# A nanobody against an HTH hxlR-type domain-containing protein

The target is an HTH hxlR-type domain-containing protein from Actinomycetes.

Target sequence: MPDIEQICRGDVVTAGHLRDVLDRVGDKWSMLVISLLEHGPRRYGQLATDIPGISQRMLTVTLQRLERDGLVTRTSYPEIPPRVEYALSPLGASLQEPISALAQWAYAHKDEFLASRDRYDAKA

Starting nanobody, numbered sequentially along the chain: QVQLQESGGGLVQAGGSLRLSCAASGTGFRVFTMGWYRQAPGKERELVASITVLGFPNYADSVKGRFTISRDNAKNTVYLQMNSLKPEDTAVYYCAVKAYSIGGGRPLYQYWGQGTQVTVSS

Folding the sequences together gives this model.
């Protein structure tokens, strides 16, 4: 695993890769897709229905990014019409632990976040 | 390790309601997907409902619209509200929890509760 020292030494390929991974974990739509696929393979329409507020354009872009990064696999089954499913790759499945940890932290601190936000907004 | 405490089963008349709960406790784990399976006599265990860490539910077709799964992440507890119960819902209901060992020594495991009987009389 890269560490702070490796990043600070200016390993551009490693630093760029780490940033890309952090972008996926910090990307709302990517996290929601990854979390939904915890249930197993899903068709495009199922994902579109189950992620509130996502446009078809944004879902398509999100799935393409996840596939490009090797986090999601797309499989087309030869049926009529063809059945296309999206699933977590082994690499995508490995993100479940850090995502779960972040979600648990966020949930444990929800009231503190909301209180802080309310105080800030009251000053505006 | 993970310990699961189930409650809420019992006998109810058709059309009635029950609420199952399952609390995951212990040290050294992070809870992931939580859910409920059921097994009627002579049948294979089947998924009833599951819910992700971010709160996305998944339901068997046979229970959609009648059952609601929810979770309390602070308590590592999953709930199944079962409404409009039918005799066909009669089964042993098992809590199922996927969890990771903190510290990385163990892969993701699915843990099972002891099961709680739900009986729906006509």
């Amino acid at each position: 695993m890269p560490d702070i020292e490796q990043i600070c030494r200016g390993d551009v390929v490693t630093a760029g890769h780490l940033r890309d991974v952090l972008d996926r974990v910090g990307d709302k739509w990517s996290m929601l897709v990854i979390s939904l696929l915890e249930h197993g393979p899903r068709r495009y329409g199922q994902l579109a229905t189950d992620i509130p507020g996502i446009s078809q354009r944004m879902l398509t872009v999100t799935l393409q990014r996840l596939e490009r990064d090797g986090l999601v696999t797309r499989t087309s089954y030869p049926e009529i019409p063809p059945r296309v499913e999206y699933a977590l790759s082994p690499l995508g499945a490995s993100l479940q632990e850090p995502i779960s940890a972040l979600a648990q932290w966020a949930y444990a601190h929800k009231d503190e976040f909301l209180a802080s936000r309310d105080r800030y907004d009251a000053k505006a | 390790q993970v310990q699961l405490q189930e409650s809420g089963g019992g006998l109810v008349q058709a059309g009635g309601s029950l609420r199952l709960s399952c609390a995951a406790s212990g040290t050294g784990f992070r809870v992931f997907t939580m859910g409920w399976y059921r097994q009627a006599p002579g049948k294979e265990r089947e998924l009833v409902a599951s819910i992700t860490v971010l709160g996305f539910p998944n339901y068997a077709d046979s229970v959609k619209g009648r059952f609601t799964i929810s979770r309390d992440n602070a308590k590592n507890t999953v709930y199944l509200q079962m409404n409009s119960l039918k005799p066909e819902d009669t089964a042993v209901y098992y809590c199922a929890v996927k969890a990771y060992s903190i510290g990385g020594g163990r892969p993701l495991y699915q843990y099972w509760g002891q099961g709680t009987q739900v009986t729906v009389s006509s």

Every structure and outcome here comes from computational prediction, and none from an experiment.

## CDR2 and its neighbouring loops

Trial 1 puts tyrosine in place of the binder's Val53, in CDR2, and isoleucine in place of Tyr100, in CDR3, and scores level with the starting design. Neither version is placed on the target with confidence, so there are no reliable contacts to compare. The starting design remains the current lead.

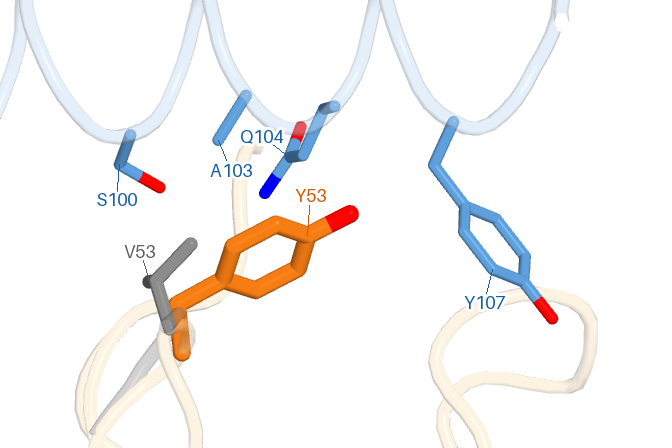
Tyrosine in place of Val53, with the old side chain gray, the new one orange, and target Ser100, Ala103, Gln104 and Tyr107 blue. Dashes in these pictures mark polar contacts in a single prediction; the text counts only contacts that most of the models share.

With arginine in place of Thr52 and threonine in place of Asn58, both in CDR2, trial 2 underperforms the current lead in silico. Trading a small hydroxyl side chain for a long, charged one is the more drastic edit, but the binding mode is uncertain and neither edit can be singled out.

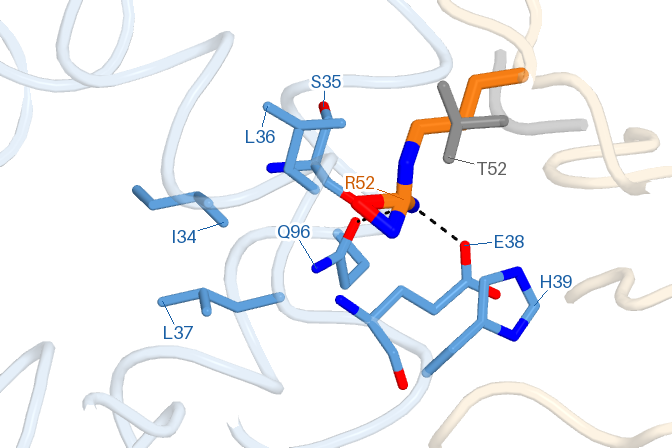
Arginine in place of Thr52, with target residues including Ser35, Glu38 and His39.

Trial 3 tries lysine in place of Asn58 alone, and the result is essentially unchanged. A positive charge here brings no evident benefit, and the nanobody still has no well-defined position on the target.

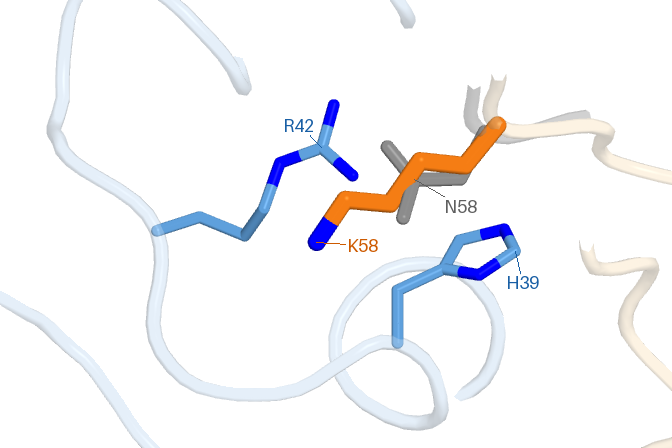
Lysine in place of Asn58, with target His39 and Arg42.

Aspartate in place of Asn58, in trial 4, also scores about the same as the current lead. It keeps the shape of asparagine while adding a negative charge. Neither charge resolves how the nanobody docks, and Asn58 stays.

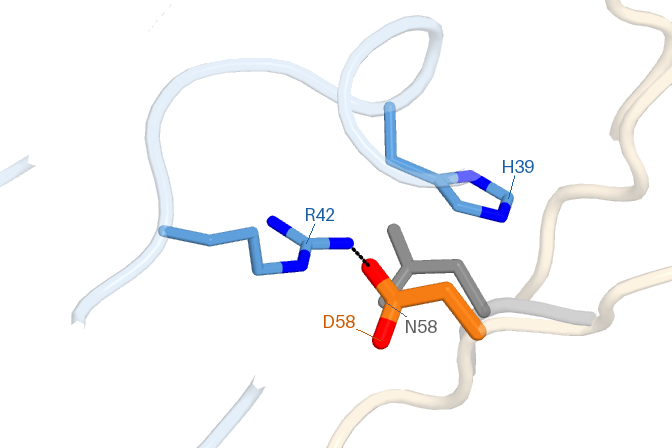
Aspartate in place of Asn58, with target His39 and Arg42.

## CDR1 and the helix around target Ser100

Trial 5 combines histidine in place of Phe32, in CDR1, with serine in place of Leu54, in CDR2, and scores below the current lead. Both edits give up hydrophobic surface that an interface might bury. That is only a possible explanation, since they come together and neither complex is modelled reliably.

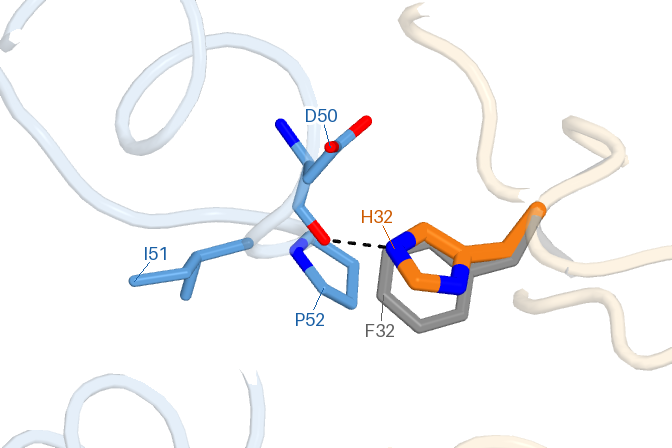
Histidine in place of Phe32, with the old binder laid onto the new pose and target Asp50, Ile51 and Pro52 drawn.

In trial 6, glycine in place of Arg30, in CDR1, outperforms the current lead in silico. The nanobody now takes up a confident position, in which Gly30 only grazes target Gln104. So faint a contact hardly explains the gain. More plausibly, the bulky, charged arginine gets in the way, or glycine lets the loop adopt a more suitable backbone shape. Gly30 is carried forward.

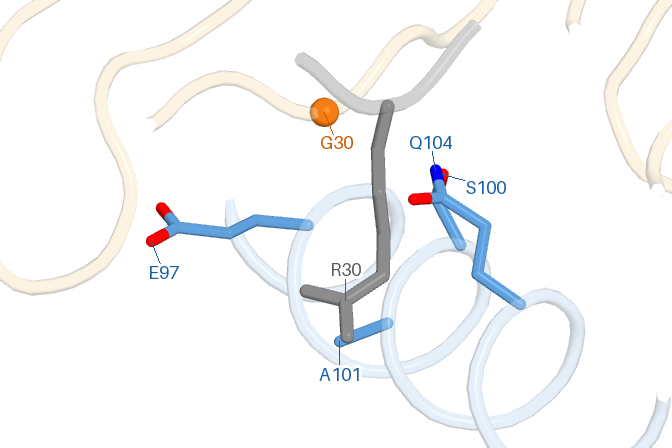
Glycine in place of Arg30, with target Glu97, Ser100, Ala101 and Gln104.

## CDR3 along the same helix

Phenylalanine in place of the binder's Tyr100 leaves trial 7 on a par with the current lead. The tyrosine hydrogen-bonds to the backbone of target Glu97 and Ala101 and lies against target Glu97 and Ser100. Phenylalanine retains only the packing against Glu97. The hydroxyl therefore seems to add little overall, perhaps because its bonds merely replace those it would make with water. Tyr100 is retained.

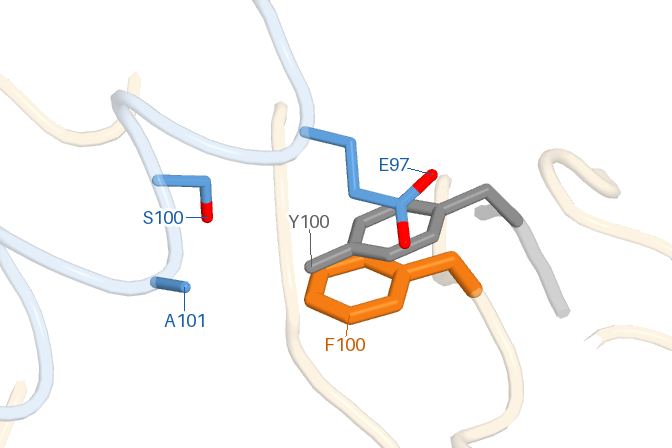
Phenylalanine in place of Tyr100, with target Glu97, Ser100 and Ala101.

## Around target Glu38 and His39

Trial 8 places tyrosine in place of Pro57, in CDR2, and scores far below the current lead. The proline only brushes target His39, yet with tyrosine the nanobody loses its confident placement. Proline restricts the backbone, so it may hold the loop in a useful shape, or there may simply be no room for a large ring. A residue with little direct contact can still matter greatly.

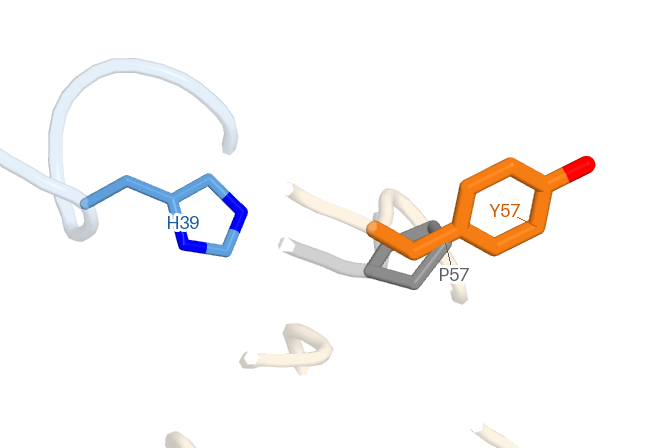
Tyrosine in place of Pro57, with target His39.

Isoleucine in place of Val31, in CDR1, and serine in place of Thr52, in CDR2, together underperform in silico in trial 9. In the current lead, the Val31 backbone hydrogen-bonds to target Ser100, while Thr52 hydrogen-bonds to target Ser35 and rests against target Glu38 and His39. After the edits, the docking is uncertain again. One adds a single carbon and the other removes one, which suggests a tight fit at one or both sites without telling us which.

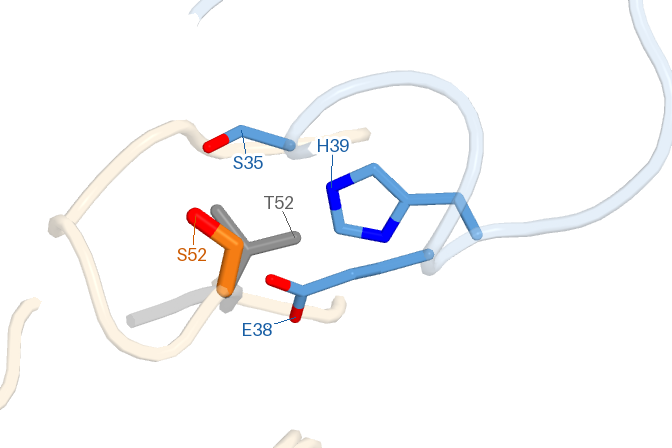
Serine in place of Thr52, with target Ser35, Glu38 and His39.

Trial 10, with serine in place of Thr33 in CDR1, scores above the current lead. Both residues hydrogen-bond to target Glu38, whose carboxylate is a natural partner for a hydroxyl, so that contact does not explain the difference. Dropping the methyl group may relieve crowding or let the hydroxyl orient more freely. Ser33 joins Gly30 in the current lead.

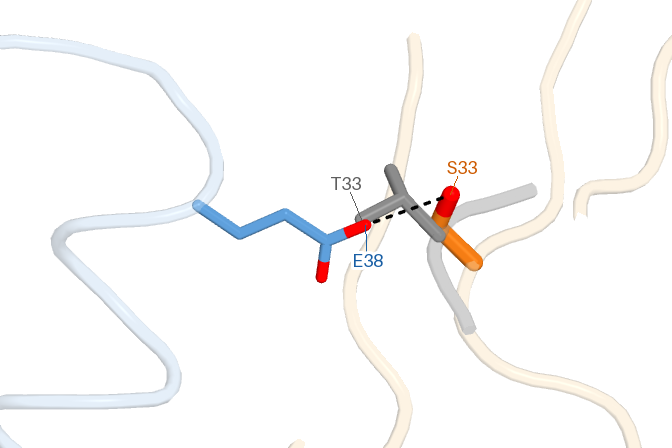
Serine in place of Thr33, with target Glu38.

Trial 11 returns to aspartate in place of Asn58, now with Gly30 and Ser33 present, and scores about even with the current lead. Either side chain sits against target His39, and aspartate adds a salt bridge to target Arg42. An ion pair can cost about as much in lost hydration as it returns, which may be why this one makes no difference. The edit is not kept.

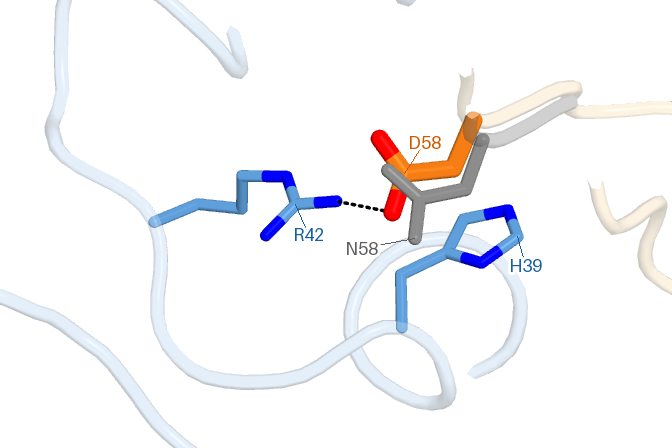
Aspartate in place of Asn58, with target His39 and Arg42.

With isoleucine in place of Ser33, trial 12 falls below the current lead. The hydrogen bond to target Glu38 gives way to simple packing, leaving a hydrocarbon beside a charged residue. CDR2 is affected too: binder Leu54 loses its contact with target Leu32, and binder Phe56 its contact with target Ile51. Since serine outscores both threonine and isoleucine, position 33 appears to suit a small, unbranched hydrogen-bond donor.

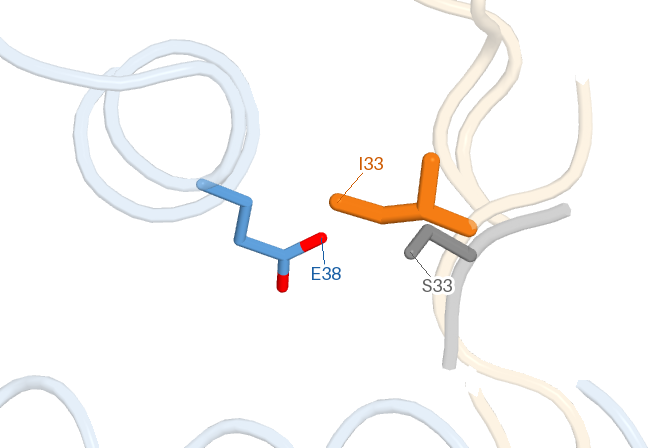
Isoleucine in place of Ser33, with target Glu38.

In trial 13, threonine in place of the binder's own Ile51, in CDR2, underperforms in silico. Both residues make only glancing contact with target His39, so the interface offers no explanation. This position usually points into a nanobody's core, where a smaller, polar side chain could support the loop less well.

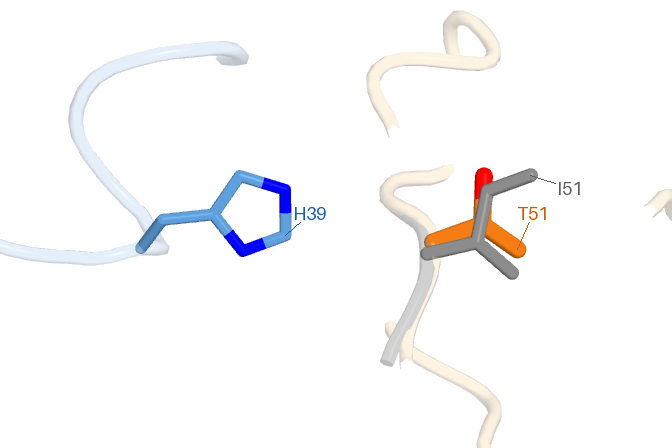
Threonine in place of binder Ile51, with target His39.

## CDR1 and CDR3 at target Glu97

Trial 14 brings asparagine in place of Phe32, in CDR1, and alanine in place of Leu108, in CDR3, and scores far above the current lead. Phe32 lies across target Gln96, Glu97 and Ser100, a polar patch to which its ring can offer no conventional hydrogen bond. Asn32 still rests on Gln96 and hydrogen-bonds to Glu97 and Ser100. Leu108 has no consistent contact with the target, whereas the backbone of Ala108 hydrogen-bonds to target Glu97.

Other binder residues adjust as well. The backbone of Val31, bonded to target Gln104 just before these edits, switches to target Ser100. Ser33 gains a backbone hydrogen bond to target Glu38, and Thr52 shifts its packing from target Glu38 to Ser35. The smaller side chains seem to let the loops settle into a better polar fit, although this trial cannot divide the credit. Both edits are carried forward.

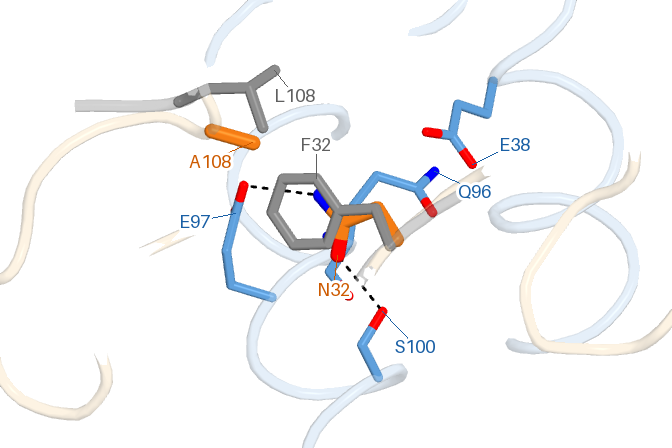
Asparagine in place of Phe32 and alanine in place of Leu108, with target Glu38, Gln96, Glu97 and Ser100.

## The hydrophobic tip of CDR2

Leucine in place of Val31, in CDR1, and tryptophan in place of Phe56, in CDR2, put trial 15 far below the current lead. Beforehand, Val31 makes its backbone bond to target Ser100. Phe56 nestles among target Leu32, Ser35, Leu36 and Ile51, a largely hydrophobic site, while its backbone hydrogen-bonds to target His39. The edited nanobody has no dependable placement. Tryptophan may be too large for that site, but Leu31 could also be responsible, since the earlier pair that alters Val31 unsettles the docking too.

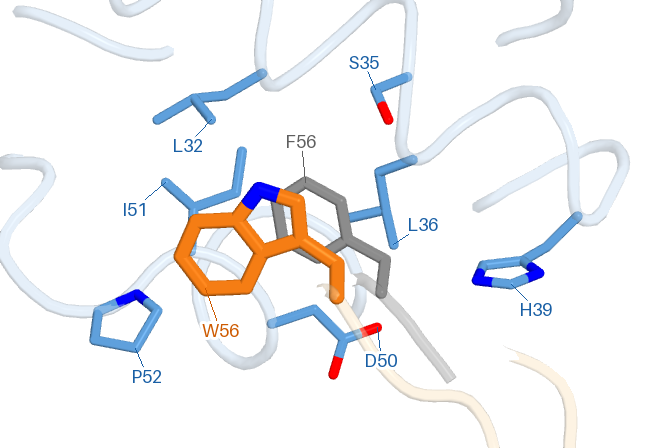
Tryptophan in place of Phe56, with target residues including Leu32, Ser35, Leu36, His39 and Ile51.

Trial 16, with glutamate in place of Val53 in CDR2, underperforms by a wide margin in silico. Valine sits against target Ser100. Glutamate keeps that contact and reaches target Ile99, but brings its negative charge close to target Glu38. Although binder Thr52 regains its packing against Glu38, Ser33 loses its backbone bond to that residue, Asn32 its bond to target Glu97, and Phe56 its contact with target Ile51. Charge repulsion is the likely cause, with effects that spread across both loops.

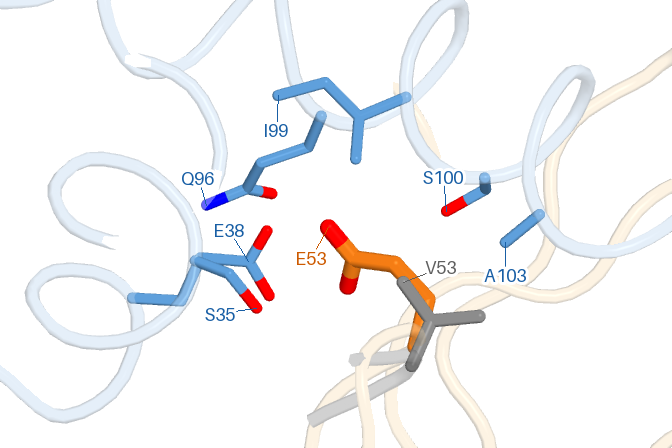
Glutamate in place of Val53, with target residues including Glu38, Ile99 and Ser100.

## CDR3 beside target Gln96 and Glu97

Trial 17 restores leucine in place of Ala108, keeping Asn32, and scores below the current lead. The backbone bond from position 108 to target Glu97 disappears, and leucine merely skims target Gln96. Binder Asn32 loses its packing against Gln96 and its bond to Glu97, while the Val31 backbone moves from target Ser100 back to Gln104. This isolates a contribution from alanine, probably because its small size lets CDR1 and CDR3 approach the helix together. The share due to Asn32 remains uncertain.

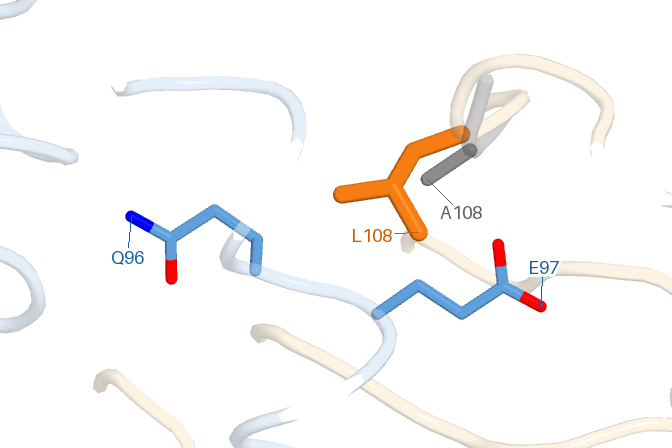
Leucine in place of Ala108, with target Gln96 and Glu97.

## The whole interface

The best design overall is that of trial 14, carrying Gly30, Asn32, Ser33 and Ala108. It scores far above the start, and its interface is predicted with confidence.

Final sequence: QVQLQESGGGLVQAGGSLRLSCAASGTGFGVNSMGWYRQAPGKERELVASITVLGFPNYADSVKGRFTISRDNAKNTVYLQMNSLKPEDTAVYYCAVKAYSIGGGRPAYQYWGQGTQVTVSS

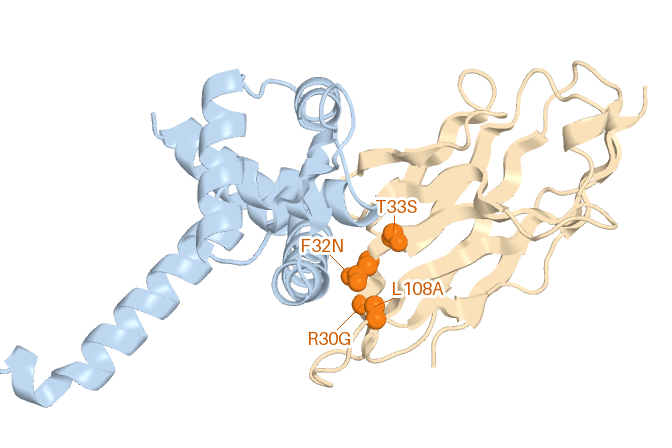
The final complex, with the target pale blue, the binder pale orange and the side chains that differ from the start as orange spheres.

The predictions favor a binder that combines hydrophobic packing from CDR2 with compact hydrogen-bonding residues nearby. Binder Leu54 covers target Met31, Leu32, Ser35 and Ile99, Phe56 occupies the adjoining site by target Leu36 and Ile51, and Val53 rests on target Ser100. Small hydroxyl residues suit the neighbouring polar surface, with binder Ser33, Ser50 and Thr52 bonding to target Glu38, His39 and Ser35 respectively.

At target Glu97 and Ser100, the favored arrangement uses Asn32 and the backbones of Val31 and Ala108, with small residues preferred at binder positions 30 and 108. Tyr100 adds a ring whose hydroxyl appears dispensable. Binder Asn58 bonds to target Arg42, and making it charged brings no computed gain. Framework residues Asn73 and Asn76 meet target Tyr107 and Gln104 respectively, though their importance is untested.

The predictions argue against a negative charge at binder position 53, added bulk at 30, 33 or 108, and the replacements tried for Ile51 and Pro57, which may shape CDR2. Edits at Val31, Thr52, Leu54 and Phe56 also call for caution, although each scores lower only as part of a pair.